Designing a minibinder against an ATP synthase delta/epsilon subunit protein

The target is the ATP synthase F1 complex delta/epsilon subunit N-terminal domain-containing protein from the Patescibacteria group.

Target sequence: MNSFHLVIASVGETRFDGPAVSATLPTTGGEITILAHHEPLVATLKKGTITVREHTAPSDGGPASAGKEFSIENGVLEISGNRAVVLL

Starting binder sequence: NNLDNLTPFRFIHAGVVLDVELNPDQMAEIERFVAELRRLAREPDDPQSEEYLGKIDDVMRRMRAFLLQ

Co-folded model of the target and the binder:
Amino acid sequence: MNSFHLVIASVGETRFDGPAVSATLPTTGGEITILAHHEPLVATLKKGTITVREHTAPSDGGPASAGKEFSIENGVLEISGNRAVVLL
Amino acid sequence: NNLDNLTPFRFIHAGVVLDVELNPDQMAEIERFVAELRRLAREPDDPQSEEYLGKIDDVMRRMRAFLLQ
């Protein structure tokens, strides 16, 4: 199992809630990519795009999916227990 | 305290990256800060207001101070 649970939410709106194989996020300390079983982390996010990949690349040789993209202005990322939560 | 299991932890705020190892008591305190962040994020009248963003930043600054002591 090579996935983690990802939630991206603001008040009154869940923008993503499900398994992810990777997420790439703009932090104030640089862009980071989160994979399954990432060590615990709390980070401030800056304006940019969160890219979420729900699946590995297709095995049939099709083009790699770019993943789902979420534009953000700010936020906080918290990771523990194979779960990542983005609070917008 | 070198008798406890240490957990690696990374903190990123205001362009500063801290990599530390925390004992279970310190990890419990981090989880309290995280719970406060979650409560704030579920209750704002306006999640883009300066007041809301200032409260989030205040928790992040207090967490940073805790990690640096």

All structures and binding effects here are computed, not measured, and may be mistaken.

The first design combines His13Ser, Val34Glu and Met60His, and is predicted to bind far less well than the starting binder. Originally, His13 on the binder's first strand rests against target Thr44, while Val34 and Met60, on its first and second helices, meet target Glu78 and Val42 respectively. The variant has no reliable placement. An acid beside target Glu78, or a polar ring against target Val42, could be costly, but the effects cannot be separated. The changes are dropped.

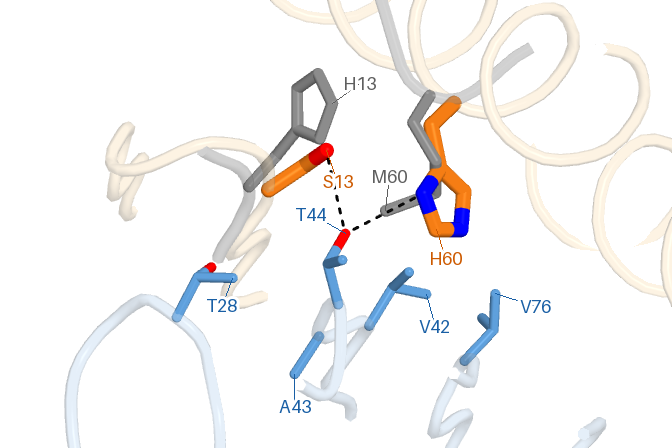
Met60His and His13Ser near target Thr28, Val42 and Thr44, with old side chains in gray, new ones in orange and target residues in blue. Only one of the repeated predictions is pictured each time, with dashes for its possible hydrogen bonds; the discussion ignores those that don't recur across predictions.

For the starting binder, Phe11Arg is predicted to hinder binding severely. Phe11, on the first strand, lies against target Val42, and with arginine the bound arrangement becomes uncertain. A charged group is probably a poor substitute for a ring beside this nonpolar side chain. Phe11 stays.

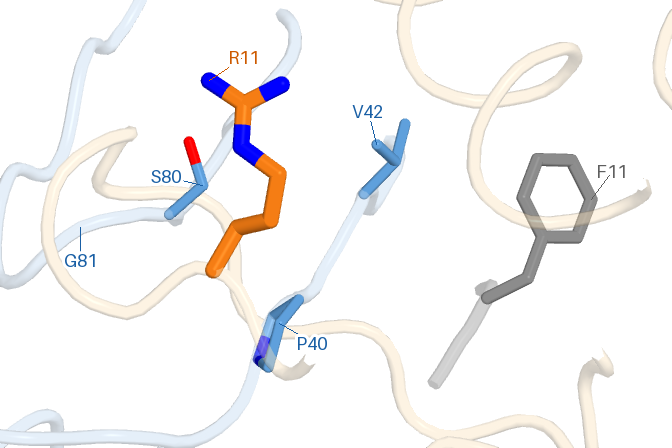
Phe11Arg laid onto the earlier pose, near target Pro40 and Val42.

Following Pro8Val, His13Ser and Arg38Trp, the complex shows essentially unchanged predicted binding. Binder positions 8 and 13 loosen their contacts with target Glu39 and Thr44. On the first helix, Trp38 gives up arginine's salt bridge to target Glu78, but removes a positive charge near target Arg83 and meets target Leu87. Binder Phe11 and Ile12 also ease away from target Val42 and Leu41. Gains and losses may cancel, and the changes are not kept.

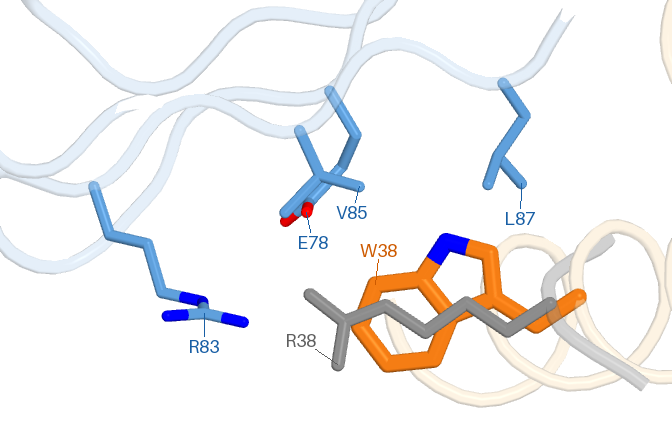
Arg38Trp among target Glu78, Arg83, Val85 and Leu87.

The binder with Arg10Ala is expected to fall far short of the starting design. Arg10 forms backbone hydrogen bonds with target Pro40 and Val42, as in a beta sheet, and leans on target Leu41. The variant cannot be placed with confidence. Alanine has the same backbone groups, so the side chain itself seems to matter, and arginine is retained.

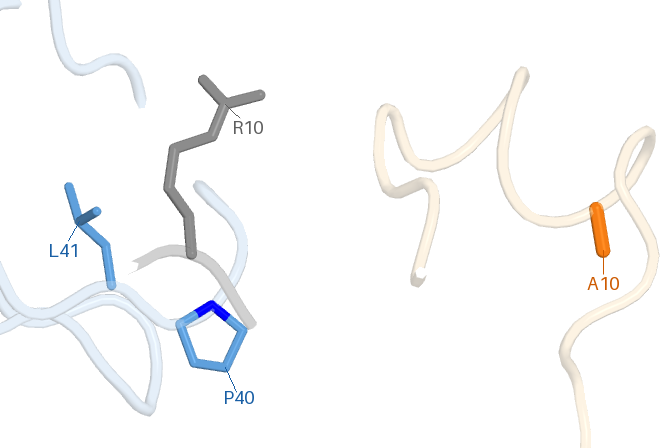
Arg10Ala superimposed on the earlier pose, beside target Pro40 and Leu41.

Together, Pro8Lys and Ala14His are predicted to be binding-neutral. Lys8 contacts target Glu39, as proline does, without forming a salt bridge. His14, in the loop after the first strand, keeps the hydrogen bond to target Thr28, presumably because that bond uses the binder's backbone. Binder Leu53 gains contact with target Asn74, while binder Arg38 sits less closely against target Glu78. Neither change is adopted.

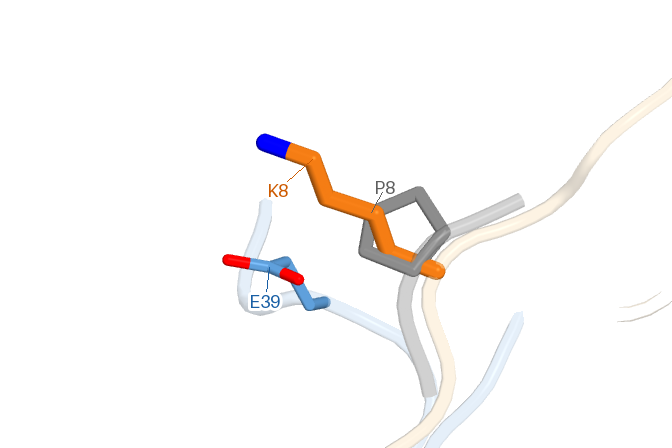
Pro8Lys beside target Glu39.

Following Leu37Phe and Ala41Phe on the first helix, the modelled complex shows greatly impaired binding. Leu37 only grazes target Val76 and Leu87, whereas Phe37 presses against target Val42 and Val76. Phe41 keeps alanine's contact with target Leu87 and adds target Ala9, Ser10 and Val11, while binder Arg38 loses its close fit with target Glu78. More contact is not necessarily better: the two rings may be too bulky for the helix to settle well. Both are discarded.

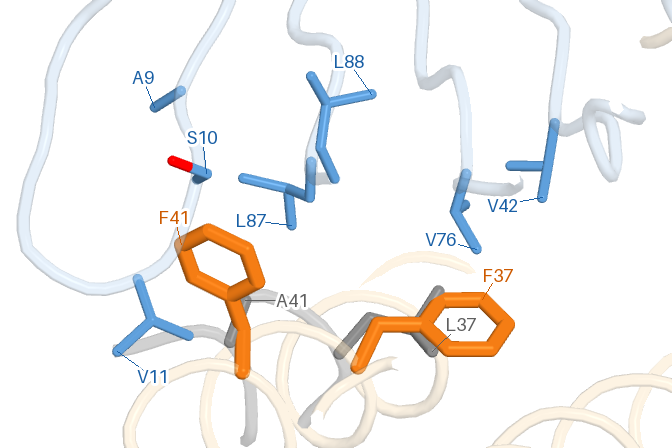
Ala41Phe and Leu37Phe with target Ala9, Ser10, Val11, Val42, Val76 and Leu87.

The binder with Arg10Trp is predicted to underperform the starting design by a wide margin. In place of the contacts with target Pro40, Leu41 and Val42, no dependable arrangement emerges. Since both a small side chain and a large aromatic one fare badly, this position may need arginine's charge or flexible reach. The starting binder remains the best design so far.

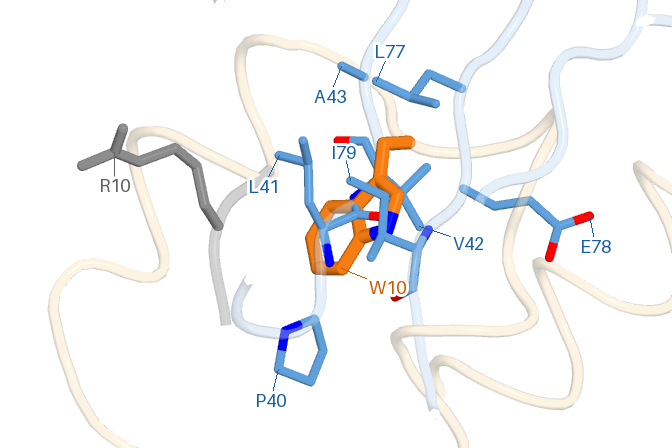
Arg10Trp laid onto the earlier pose, near target Pro40, Leu41, Val42 and Glu78.

For this binder, Gln48Glu is predicted to help binding. Position 48, in the loop between the helices, only brushes target Glu73 before and after, and adding an acid near another acid offers no obvious benefit. Elsewhere, binder Leu53 gains contact with target Asn74, while binder Ile12 and Arg38 fit less closely against target Leu41 and Glu78. The contacts do not readily explain the gain, but Glu48 is carried forward.

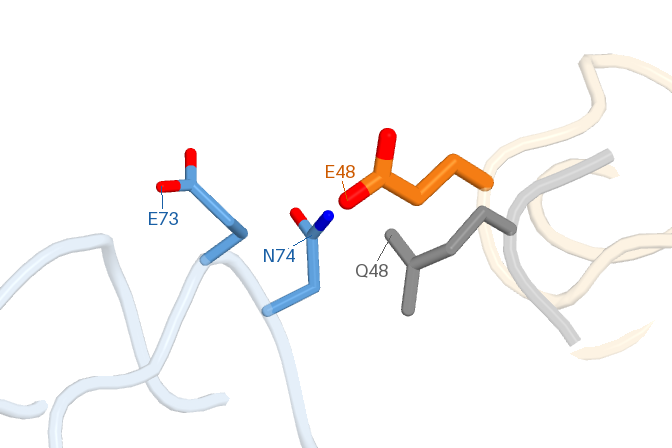
Gln48Glu near target Glu73 and Asn74.

Following Pro44Ala and Pro47Thr in the same loop, the complex shows a further improvement in predicted binding. Ala44 retains little of proline's contact with target Val11. However, where Pro47 has no lasting partner, Thr47 lies against target Leu88 and hydrogen-bonds to its backbone. Binder Ile12 also regains target Leu41. The new polar group and a less constrained loop may both contribute, and both changes join the best design so far.

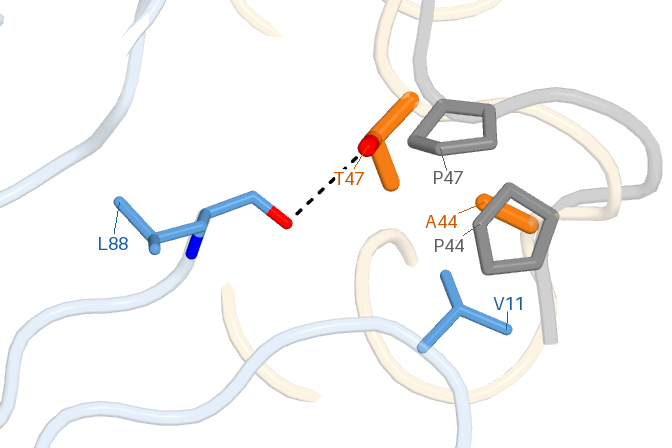
Pro47Thr and Pro44Ala with target Val11 and Leu88.

The binder with Ile12Lys is expected to bind much more weakly than the best design so far. Ile12 nestles among target Thr27, Leu41 and Ala43 while its backbone pairs with target Val42 and Thr44. The lysine variant finds no convincing position, probably because it would bury a charge in this largely nonpolar site. Ile12 stays.

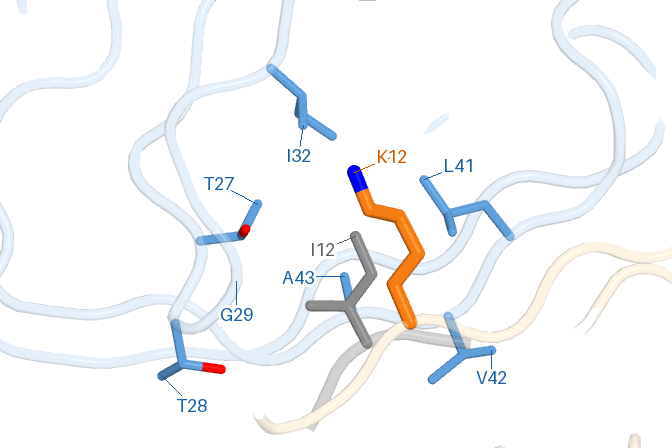
Ile12Lys among target Thr27, Ile32, Leu41 and Ala43.

Phe11Gly greatly hinders predicted binding. In the best design so far, Phe11 makes only glancing contact with target Leu41 and Val42, yet without it the binder's placement becomes unreliable. As arginine also fares badly here, the ring may support the strand's shape, which flexible glycine would do poorly. The change is dropped.

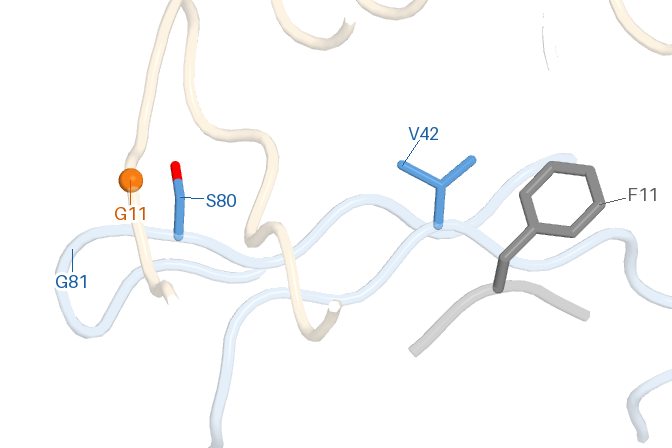
Phe11Gly superimposed on the earlier pose, near target Val42, Ser80 and Gly81.

Following Pro8Lys, Ala41Val and Glu48Ser, the modelled complex shows impaired binding. Lys8 touches target Glu39 more lightly than proline, Val41 keeps alanine's contact with target Leu87, and Ser48 loses faint contacts with target Glu73 and Asn74. Binder Ala44 and Tyr52 settle against target Val11, but a salt bridge from binder Arg10 to target Glu39 disappears. That loss may matter, although no single change can be blamed. None is kept.

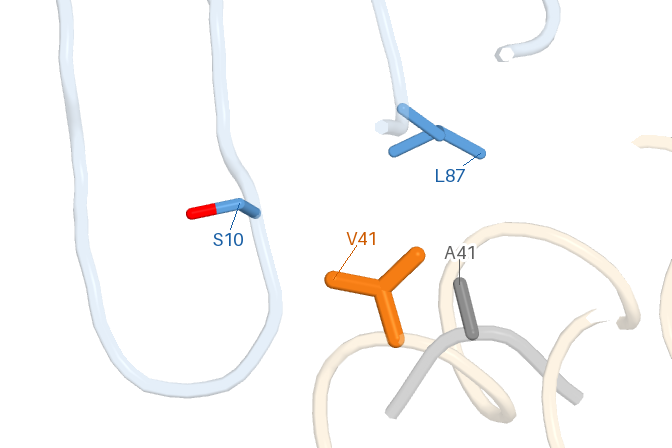
Ala41Val beside target Ser10 and Leu87.

The binder with Glu31Asp, Leu40Ile and Arg64Met is predicted to outbind the best design so far. None of these helical positions has a persistent target contact before or after. Elsewhere, binder Arg38 gains contact with target Leu87 and binder Ile56 with target Val76, while the hydrogen bonding of binder Gly15 to target Thr28 shifts. The benefit is probably indirect, perhaps through the seating of the helices. All three changes are carried forward.

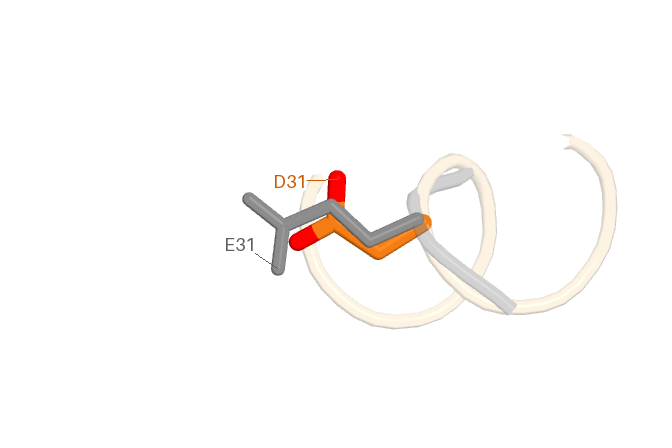
Glu31Asp, with no target residue close enough to be drawn.

For this binder, Phe9Trp with Phe11Met is predicted to hinder binding severely. Phe9 spreads across target Pro40, Leu41 and Val42, and Phe11 skims the latter two. The variant has no trustworthy bound arrangement. Tryptophan may be too large, or the loss of the Phe11 ring may again be responsible. Both phenylalanines stay.

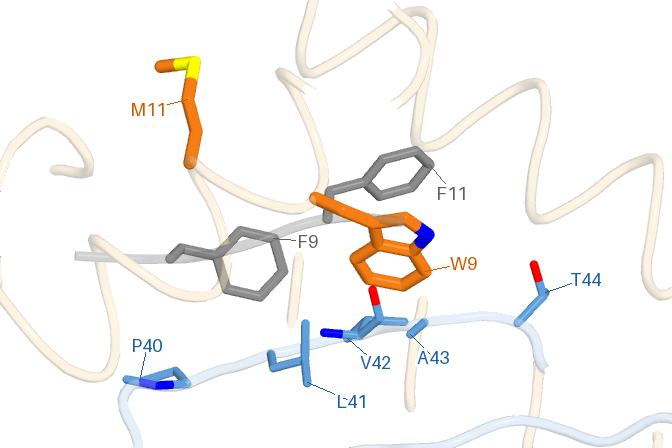
Phe9Trp and Phe11Met laid onto the earlier pose, along target Pro40 to Thr44.

Following Pro8Leu and Leu53Glu, computed binding is about the same. Leu8 preserves proline's contact with target Glu39. On the second helix, Glu53 replaces leucine's surface contact with target Asn74 by a hydrogen bond, which suggests that this amide accepts either kind of partner. Binder Ile12 slips from target Leu41. The pair is not adopted.

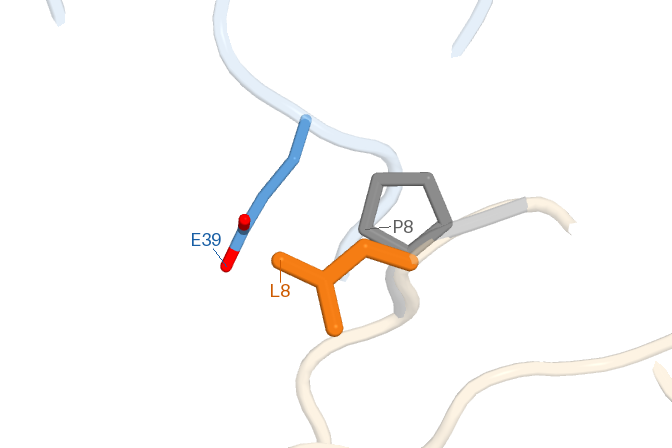
Pro8Leu beside target Glu39.

The binder with Arg38Lys is expected to match the best design so far. Lysine keeps both the salt bridge to target Glu78 and the contact with target Leu87, plausibly because it too carries a positive charge on a long hydrocarbon stem. Binder Thr47 recovers a hydrogen bond to the backbone of target Leu88, with no evident advantage. Arg38 remains.

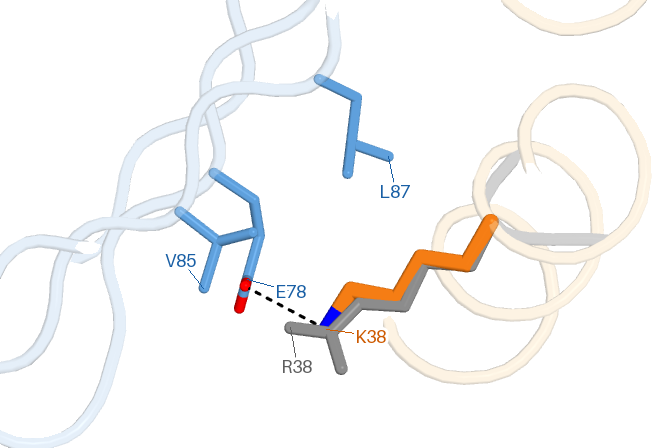
Arg38Lys with target Glu78, Val85 and Leu87.

Val34Leu is predicted to be binding-neutral. Leucine maintains valine's contact with target Glu78 and reaches target Val42. Binder Arg38 shifts from target Leu87 toward Glu78, and binder Thr47 bonds to the backbone of target Leu88, but binder Thr7 and Ile12 lose contact with target Pro40 and Leu41. These exchanges appear to balance, and Val34 stays.

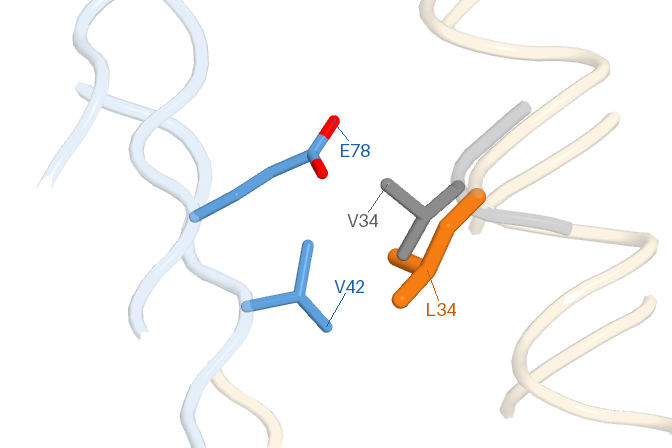
Val34Leu beside target Val42 and Glu78.

The best design overall carries Glu31Asp, Leu40Ile, Pro44Ala, Pro47Thr, Gln48Glu and Arg64Met. Its interface is modelled with confidence, and it is predicted to bind far better than the starting binder.

Final binder sequence: NNLDNLTPFRFIHAGVVLDVELNPDQMAEIDRFVAELRRIAREADDTESEEYLGKIDDVMRRMMAFLLQ

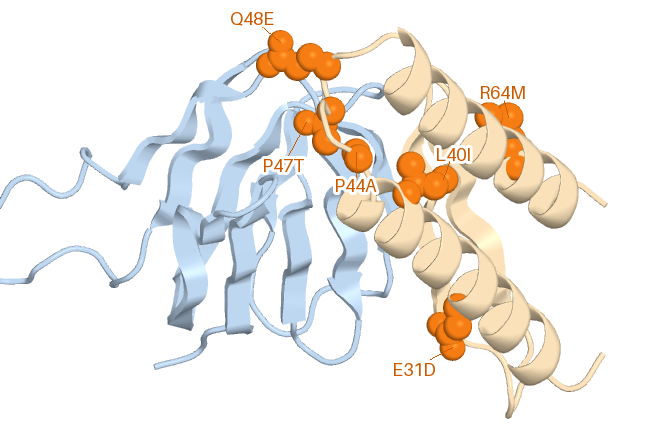
The final complex, with the target in pale blue, the binder in pale orange and the side chains that differ from the start as orange spheres.

Against this target, the predictions favor a binder strand that pairs its backbone with target Pro40, Val42 and Thr44, followed by a loop that hydrogen-bonds to target Thr28. The strand does best with phenylalanine at positions 9 and 11, arginine at 10 within reach of target Glu39, and nonpolar isoleucine at 12. Binder position 8 is more tolerant, and Phe9 is never varied alone.

On the binder's helices, the predictions favor keeping a modest nonpolar residue at 34 and a small one at 41, with either arginine or lysine at 38 facing target Glu78, although that salt bridge appears dispensable. Binder Ile56, Met60 and Met63 cover the nonpolar patch at target Val76 and Val42. In the connecting loop, Glu48 is favored, as is the pair Ala44 and Thr47, and the group Asp31, Ile40 and Met64 seems to help from outside the interface. The changes to avoid are replacing binder Arg10 or Phe11, putting lysine at 12, and placing aromatic rings at both 37 and 41.